# Reading a Helical Surface: Edits to a Nanobody Against UPF0122 Protein DBY04_00350

## The surface and the starting binder

The surface to be covered is a greasy patch on a helical bacterial protein, UPF0122 protein DBY04_00350 from Clostridia. Leucines and phenylalanines form its middle, and charged and polar side chains stand around the edge. The binder is a nanobody, a single antibody domain that reaches its target mainly through three loops, CDR1, CDR2 and CDR3. Every structure and every change in affinity described here is computed, not measured, so each should be read as a prediction.

Target sequence: MFEKDLHFIMLFDFYGELLTDTQKTMFDLYYNNDLSLAEISENTGITRQGVRDSIKRSEEQLLAYEEALGLAEKAKHTEELLAEARPIIQALREKHPEEVADLDKVMELINAAFL

Starting binder sequence: QVQLVESGGGLVQAGGSLRLSCAASGRPTDFWLEGWFRQAPGKEREIVGAIVVPDPIIYYADSVRGRVTISRDYAQNTVYLQMNSLKPEDTAVYYCAAKFPPASRSGFSPKFRDYWGQGTQVTVSS

Structure prediction before any mutation:
């Protein structure tokens, strides 16, 4: 029994467009639509082994993209830093009511920026 | 809205060089990932390489490694693909693409909006 590794769903959200259209389709059916290899085989006309091989190669490529590019780790690290920053900004807001407009603007920019 | 426009394609002899440009407009803020892709006749679109913004960490597909260079001009919001030692099998439509994160606070879900250019034809004659 193969266990689906949900970590690949996250990697696919970052790097799925770097895969071929065929790889994206099979990966999406398997991970996001939770189809079995047999169901994908029936839907696509590709053998179960062919489907498994495509998904395995996609997983290997997604890992290689993250090893080279590091977007998921950078996003995680950025979110950790923002989680530390938010209470500091909130405390300053409470301490300096005359600066609330500027601090709210800073918080809005941080929340809007992709990190 | 984000628009991507490729340019610099054309006809070149084998062994030659071309530089493709991808100009982005509509948003001044950074994309997370910009990339070059190509689609040869009868084949699926495949990655050529990608660049992370703002720290320019670059990935190159094995088929082109050592022959291409990706660079970015932040002031002009343009990504370049320099291709050298071109071969007839490099003949394809070349697309640039950018992955832009969602605007919502639910950025914990990394569902990005993807933007694609219209493509530029590169033809390498033998």
């Amino acid at each position: 029994m193969f266990e689906k590794d949900l970590h690949f769903i996250m990697l696919f959200d970052f790097y799925g467009e770097l895969l071929t259209d065929t790889q994206k389709t099979m990966f999406d059916l398997y991970y996001n639509n939770d189809l079995s290899l047999a169901e994908i085989s029936e839907n696509t006309g590709i053998t179960r082994q062919g489907v498994r091989d495509s998904i395995k190669r996609s997983e290997e490529q997604l890992l290689a993209y993250e090893e080279a590019l590091g977007l998921a780790e950078k996003a995680k690290h950025t979110e950790e830093l923002l989680a530390e920053a938010r209470p500091i900004i909130q405390a300053l807001r409470e301490k300096h009511p005359e600066e609330v407009a500027d601090l709210d603007k800073v918080m809005e920019l941080i929340n809007a920026a992709f990190l | 809205q984000v628009q991507l426009v490729e340019s610099g394609g054309g006809l070149v002899q084998a062994g030659g060089s071309l530089r493709l440009s991808c100009a982005a407009s509509g948003r001044p803020t950074d994309f997370w990932l910009e990339g070059w892709f190509r689609q040869a006749p009868g084949k699926e679109r495949e990655i050529v390489g990608a660049i992370v913004v703002p720290d320019p960490i670059i990935y190159y597909a094995d088929s082109v490694r050592g022959r291409v260079t990706i660079s970015r001009d932040y002031a002009q919001n343009t990504v370049y693909l320099q291709m050298n030692s071109l071969k007839p099998e490099d003949t394809a439509v070349y697309y640039c693409a950018a992955k832009f994160p969602p605007a919502s606070r639910s950025g914990f879900s990394p569902k990005f909006r993807d933007y694609w250019g219209q493509g530029t034809q590169v033809t390498v004659s033998s």

Residues are numbered sequentially along each chain as shown, not by an antibody numbering scheme.

In the starting model, the target's F14, L18, L69 and L71 supply much of the greasy surface, joined by F114 near the end of its chain. From the binder, CDR1 contributes W32, which lies against F14, L71, A75 and F114, and L33, which sits on L18 and L71. CDR2 contributes V52, against L69 and L71, and Y59, which covers Y65, A68 and L69. CDR3 brings F112 to D13, F14 and F114.

Polar contacts surround this core. Binder D55 forms a salt bridge with target K74, and binder E44, in the framework, hydrogen-bonds to T22. Binder D114 lies close to target E17, which carries the same negative charge.

Each mutant below is compared with the parent, the best design at that point. An edit is carried forward only when its mutant replaces the parent.

## P110→I

Once P110→I is in the sequence, affinity is predicted to be essentially unchanged, and the parent stays as it was. P110 is a CDR3 residue that rests on target F14. In the mutant, I110 rests on F114 instead. One nonpolar side chain replaces another, and one phenylalanine partner replaces another, which may be why the prediction hardly moves.

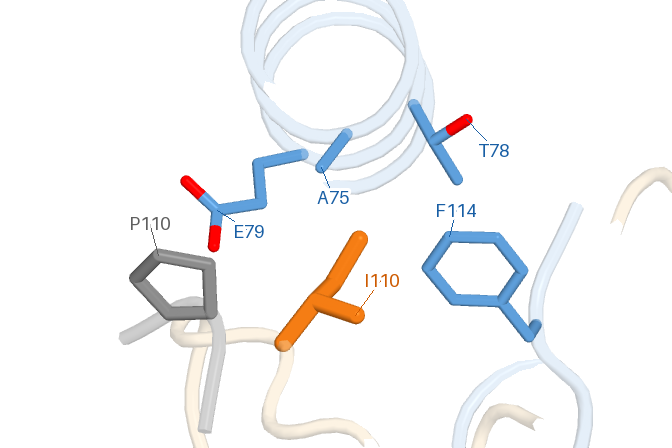
Close-up of P110→I near target residues A75, T78, E79 and F114, with the old side chain in gray, the new one in orange and the target in blue. The close-ups each come from a single predicted structure, whose polar contacts are dashed; only those that persist from model to model count as bonds in the text.

## F112→H

The F112→H variant of the binder is predicted to lose affinity, so the parent is kept. In the parent, F112 of CDR3 lies against target D13, F14 and F114, two of them aromatic. The model does not place H112 reliably, so its new contacts cannot be read. A plausible reason for the loss is that histidine is more polar than phenylalanine and suits this greasy pocket less well.

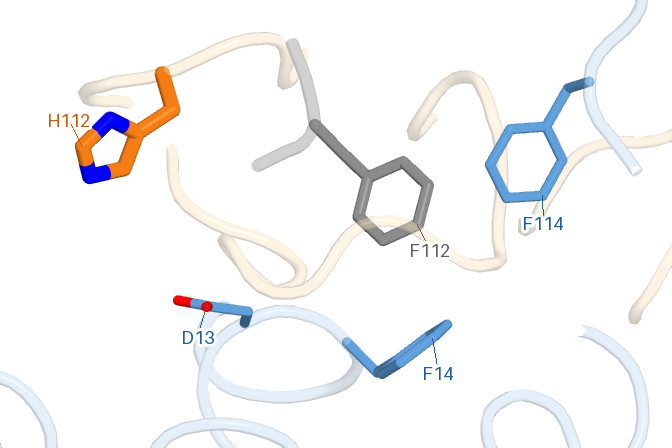
Close-up of F112→H beside target residues D13, F14 and F114, with the mutant laid onto the parent's pose.

## I57→P, Y59→Q and F112→Y

With I57→P, Y59→Q and F112→Y together, this binder is predicted to hold the target much more loosely, and none of the three edits is carried forward. In the parent, I57 of CDR2 only brushes A68 and L69, while its neighbor Y59 lies across Y65, A68 and L69. F112 has its place in CDR3 against D13, F14 and F114. None of the three new side chains has a position the model can be trusted on. All three edits may disturb nonpolar contacts, but because they arrive together, the loss cannot be divided among them.

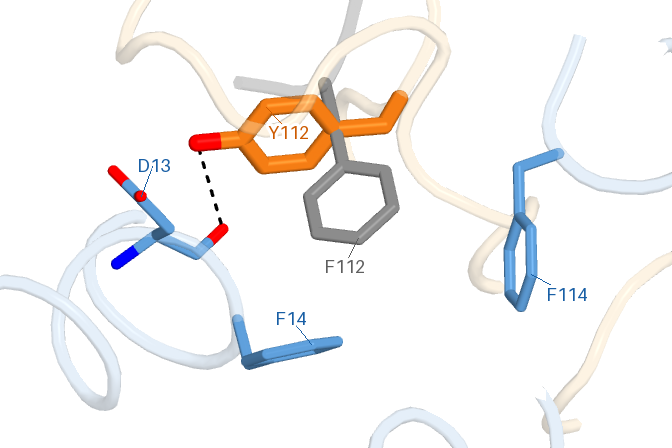
Close-up of F112→Y beside target residues D13, F14 and F114.

## I58→F

Once I58→F is in the sequence, affinity is predicted to stay about where it was, and the parent remains. I58, in CDR2, makes only marginal contact with target L69. F58 is larger but adds little, lightly touching A68 as well as L69. Elsewhere the modelled interface gives something up: L33 no longer rests on L18, and the salt bridge between binder D55 and target K74 is gone. The contacts do not explain why these losses carry no predicted cost.

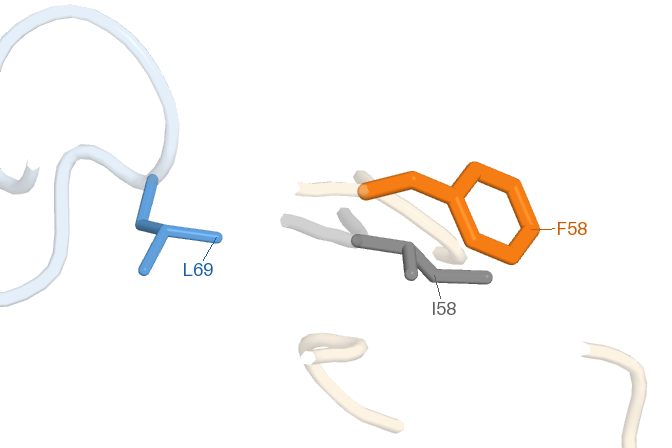
Close-up of I58→F next to target residue L69.

## F112→V

The F112→V variant of the binder is predicted to keep its affinity, and the parent is retained. This edit returns to the CDR3 side chain that lies on D13, F14 and F114. The smaller V112 holds no lasting contact with the target, yet the binder as a whole settles into a shifted pose. There, K99 lies against E17 and P102 against F14. These new contacts may compensate for the lost phenylalanine ring.

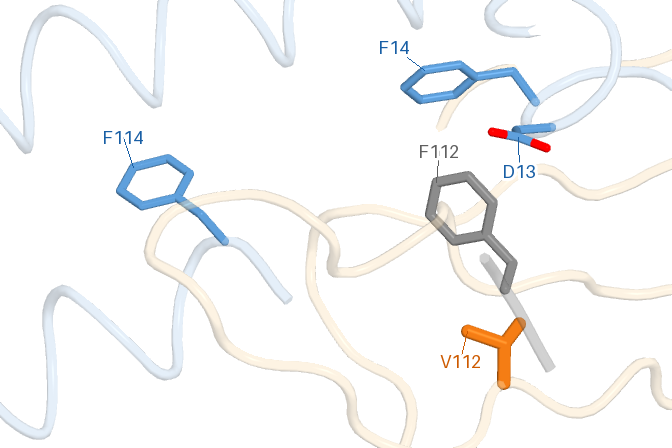
Close-up of F112→V beside target residues D13, F14 and F114.

## L33→I

With L33→I, this binder is predicted to hold the target more loosely, so the parent stays. L33 belongs to CDR1 and sits on target L18 and L71, in the greasy middle of the patch. The model gives no dependable position for I33. Leucine and isoleucine are equally nonpolar and have the same number of atoms, so the likelier cause is the difference in their shape.

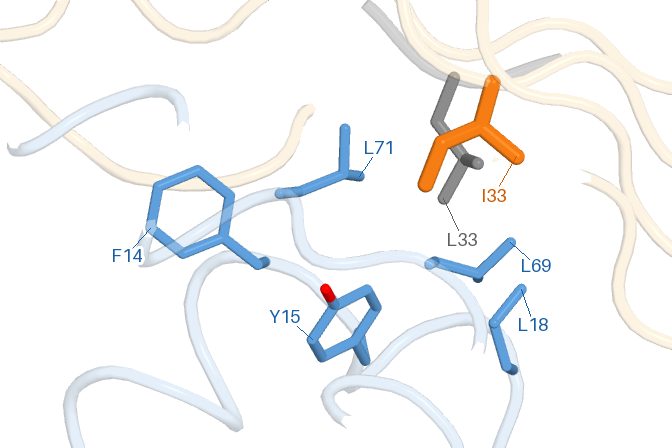
Close-up of L33→I among target residues F14, Y15, L18, L69 and L71.

## L33→D

Once L33→D is in the sequence, affinity is predicted to be much lower, and the parent is unchanged. The position is the same one in CDR1, facing L18 and L71. D33 cannot be placed with any certainty. Here the chemistry offers a ready inference: aspartate carries a negative charge, and leucines give a charge nothing to pair with.

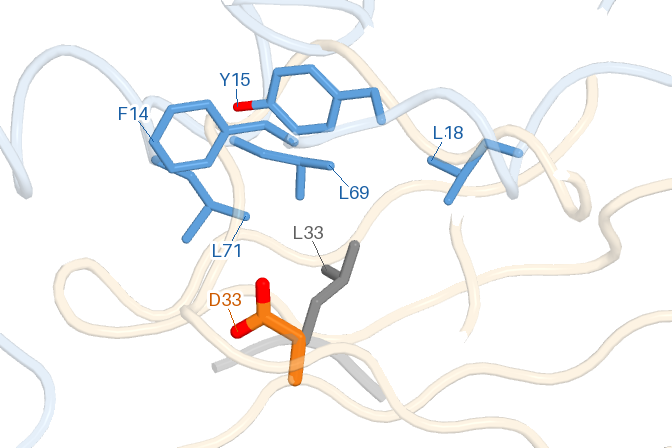
Close-up of L33→D among target residues F14, Y15, L18, L69 and L71, with the mutant laid onto the parent's pose.

## Y59→R

The Y59→R variant of the binder is predicted to lose a great deal of affinity, and the parent is kept. Y59 of CDR2 spreads over target Y65, A68 and L69. The model leaves the position of R59 unsettled. Arginine replaces an aromatic ring with a flexible, positively charged chain, which probably suits the nonpolar A68 and L69 poorly. This mutant changes Y59 alone, so the predicted loss belongs to this edit.

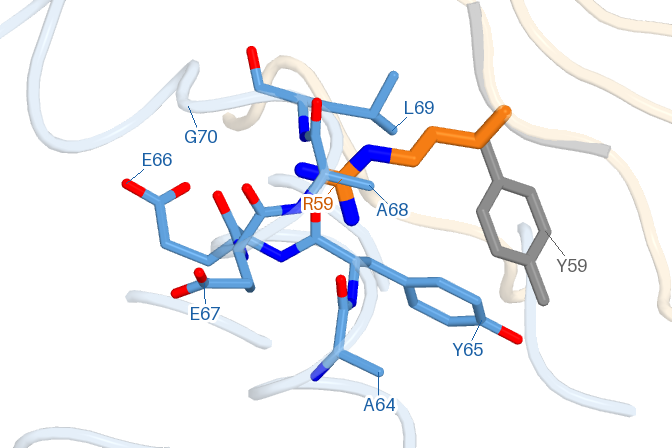
Close-up of Y59→R near target residues A64, Y65, E66, E67, A68, L69 and G70, with the mutant laid onto the parent's pose.

## P54→Q

With P54→Q, this binder is predicted to hold the target more tightly, and the mutant becomes the new parent. P54 lies in CDR2, two positions after V52 and next to D55, but has no lasting contact with the target. Q54 has none either. The contacts therefore do not explain the gain. From here on, Q54 is part of the parent.

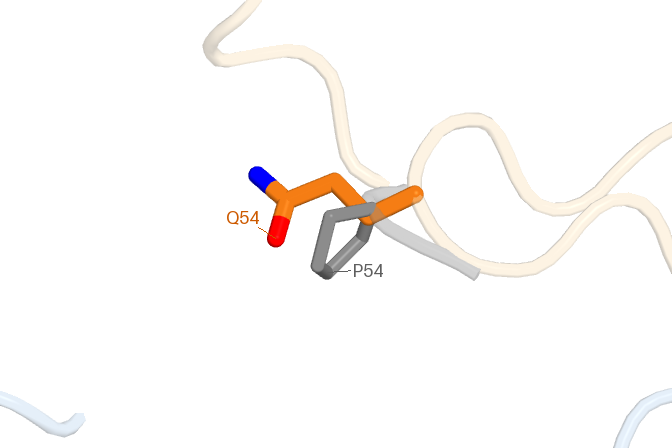
Close-up of P54→Q, with no target residue close enough to be drawn.

## V52→H

Once V52→H is in the sequence, affinity is predicted to fall sharply, and the parent with Q54 stays. V52 is a CDR2 residue lying against target L69 and L71. H52 still reaches L71, but exchanges L69 for the positively charged K74. A polar ring in place of a small greasy side chain is probably a poor match for the two leucines.

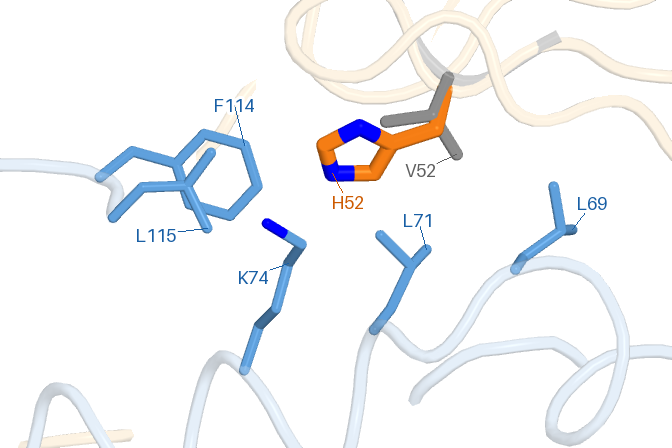
Close-up of V52→H near target residues L69, L71, K74, F114 and L115.

## S104→F

The S104→F variant of the binder is predicted to lose affinity, so the edit is dropped. S104 sits in CDR3 and has only a passing contact with target L115. F104 has an equally slight one with F114. The large new ring gains almost nothing at the interface, but the contacts alone do not show why the prediction worsens.

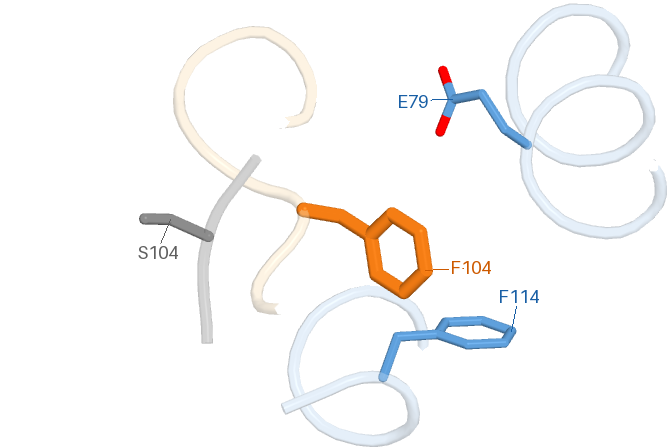
Close-up of S104→F near target residues E79 and F114, with the parent laid onto the mutant's pose.

## A103→F

With A103→F, this binder is predicted to hold the target more loosely, and the parent remains. A103, the neighbor of S104 in CDR3, just reaches target L115. F103 makes a fuller contact, lying against F114. On paper, two aromatic side chains meeting looks favorable, yet the prediction goes the other way, and the listed contacts do not say why. A new contact is not by itself a predicted gain.

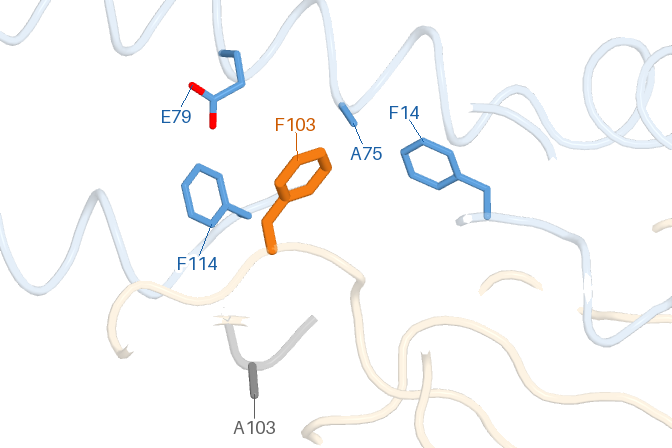
Close-up of A103→F near target residues F14, A75, E79 and F114, with the parent laid onto the mutant's pose.

## Y59→Q, R105→F and F112→M

Once Y59→Q, R105→F and F112→M are all in the sequence, affinity is predicted to be much lower, and the parent is kept. Y59 covers Y65, A68 and L69 from CDR2. In CDR3, R105 forms a salt bridge with target E79, and F112 lies on D13 and F14. None of the replacements is placed reliably. Phenylalanine has no charge with which to answer E79, which may contribute, but this mutant cannot separate that effect from those of the other two edits.

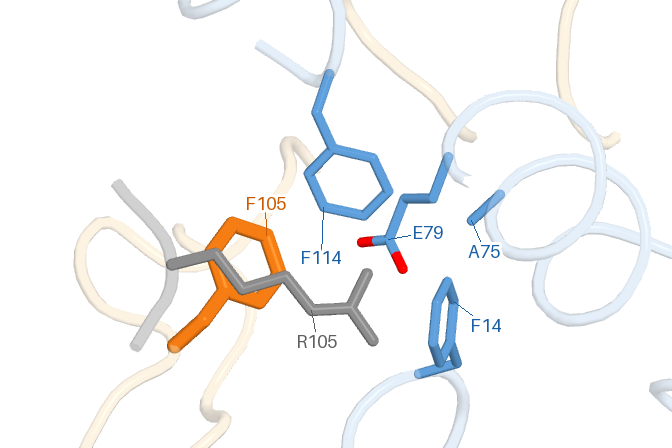
Close-up of R105→F near target residues F14, A75, E79 and F114, with the mutant laid onto the parent's pose.

## A50→S

The A50→S variant of the binder is predicted to lose much of its affinity, and the parent stands. A50, at the start of CDR2, makes a slight contact with target L69. The model does not settle on a position for S50. The edit is small in size but adds a polar hydroxyl group, which may be unwelcome beside a leucine.

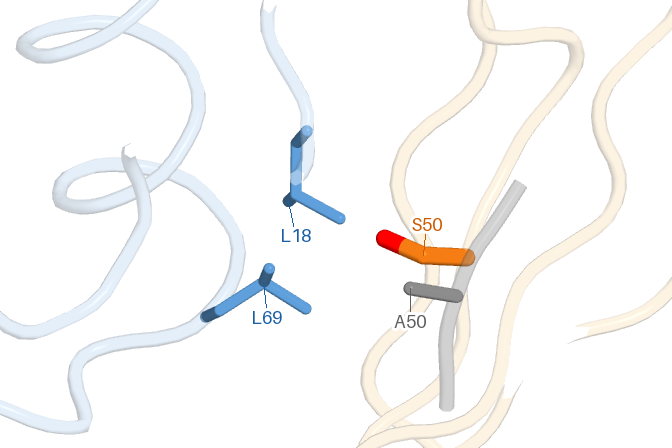
Close-up of A50→S near target residues L18 and L69.

## I57→N, P101→R and G107→A

With I57→N, P101→R and G107→A together, this binder is predicted to hold the target more tightly, and all three edits pass into the new parent. I57 of CDR2 rests on target L69. N57 stays against L69 and also hydrogen-bonds to its backbone. In CDR3, neither P101 nor G107 has a lasting target contact, and neither do R101 and A107. The added hydrogen bond is a visible candidate for the gain, but no mutant here isolates it from the other two edits.

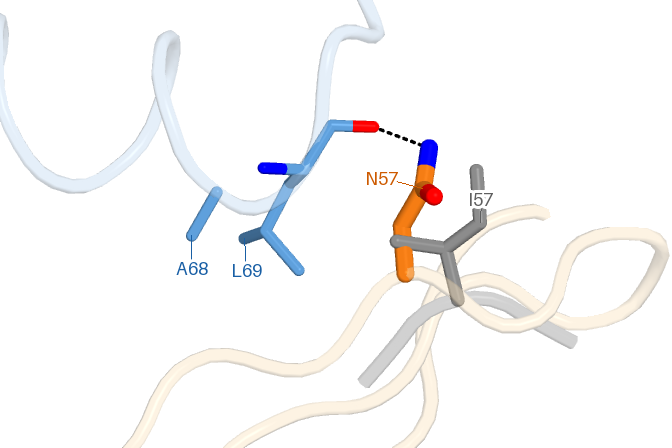
Close-up of I57→N near target residues A68 and L69.

## D55→S

Once D55→S is in the sequence, affinity is predicted to be about the same, and the parent carries on with D55. In CDR2, D55 forms a salt bridge with target K74. S55 has no charge and no lasting contact. The pose shifts as well, and F108 of CDR3 leaves F14 and A75. Since the prediction barely responds, the salt bridge seems to add little on balance, perhaps because the shifted pose makes up for it.

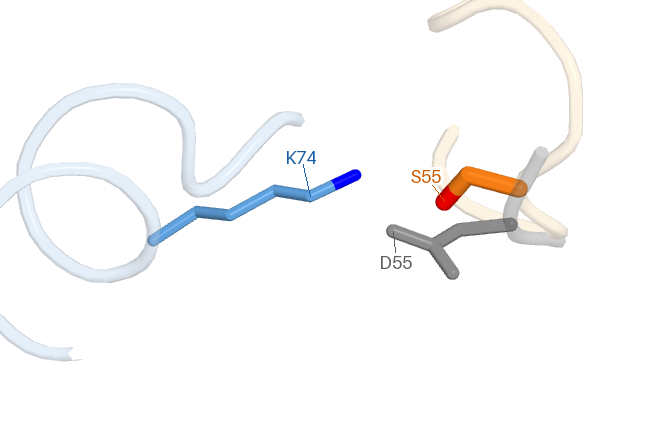
Close-up of D55→S near target residue K74.

## W32→L

The W32→L variant of the binder is predicted to gain affinity, and it becomes the new parent. In the design it is made from, W32 of CDR1 has only a light contact with target L71. L32 lies against both L71 and L115. CDR3 rearranges too: P102 meets F114 and R105 meets N111, while F108 gives up F14 and A75. A likely reason for the gain is that the smaller, nonpolar leucine suits its two leucine partners better than the bulky tryptophan.

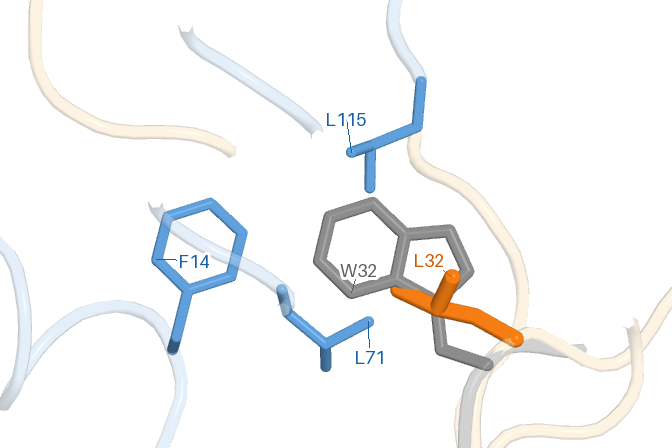
Close-up of W32→L near target residues F14, L71 and L115.

## L33→M

With L33→M, this binder is predicted to hold the target much more loosely, and the parent keeps L33. In this parent, L33 sits on target L69 and L71. M33 has no position that can be relied on. Methionine is also nonpolar, so loss of greasiness is an unlikely explanation. Its longer, more flexible chain may simply fit the space less well.

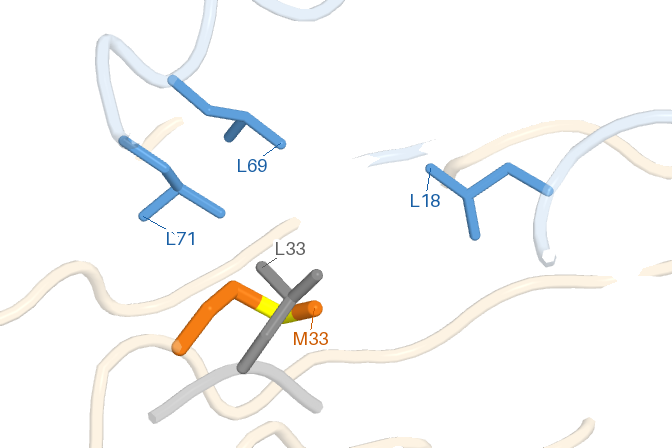
Close-up of L33→M near target residues L18, L69 and L71.

## The best design

The best design overall is the W32→L mutant, which carries L32, Q54, N57, R101 and A107. It is predicted to bind far better than the starting binder, and its interface is modelled with confidence.

Final binder sequence: QVQLVESGGGLVQAGGSLRLSCAASGRPTDFLLEGWFRQAPGKEREIVGAIVVQDPNIYYADSVRGRVTISRDYAQNTVYLQMNSLKPEDTAVYYCAAKFRPASRSAFSPKFRDYWGQGTQVTVSS

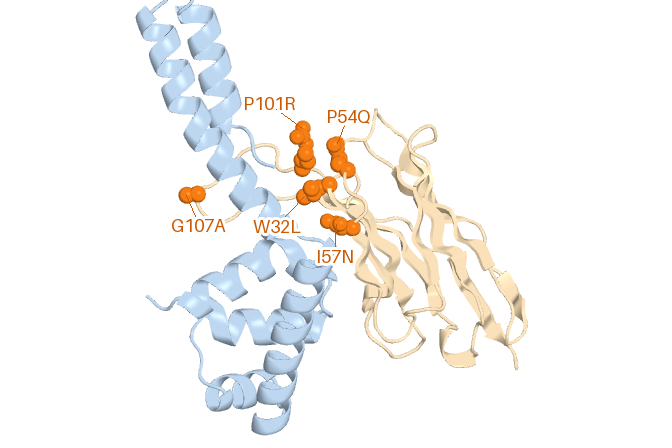
The whole final complex, with the target in pale blue, the binder in pale orange and the side chains that differ from the start shown as orange spheres.

## What this target wants from a binder

The predictions favor a close nonpolar fit over the target's L18, L69 and L71. Binder position 33 is the strictest example. Isoleucine, aspartate and methionine are all predicted to weaken binding there, so the site seems to ask for leucine's particular shape and not just for any greasy side chain. Position 32, next to it, favors leucine over tryptophan.

In CDR2, the predictions favor keeping V52 and A50, small nonpolar residues beside L69, since histidine at 52 and serine at 50 are each predicted to be costly. Y59 should stay aromatic as far as these mutants show. Arginine is clearly disfavored there, while glutamine appears only alongside other edits. Asparagine at 57 is attractive for its hydrogen bond to the backbone of L69, though its own share of the gain is unknown. Glutamine at 54 is favored without a visible reason.

CDR3 is more forgiving in places. Phenylalanine at 112 suits target F14, and histidine is disfavored, yet valine is tolerated when the pose shifts. Tyrosine and methionine there were seen only in combinations. Position 110 accepts proline or isoleucine. Extra aromatic bulk at 103 or 104 is best avoided, even where it reaches F114.

Charge matters most where it has a partner. R105 pairs with target E79 and is worth keeping, although its replacement was never tested alone. The pairing of D55 with K74 looks optional, since serine is predicted to do about as well. E44 hydrogen-bonds to T22 and to the backbone of D21 and T22 in the final model, but no edit tests it. Above all, the predictions warn against placing a charge against the leucines at the center of the patch.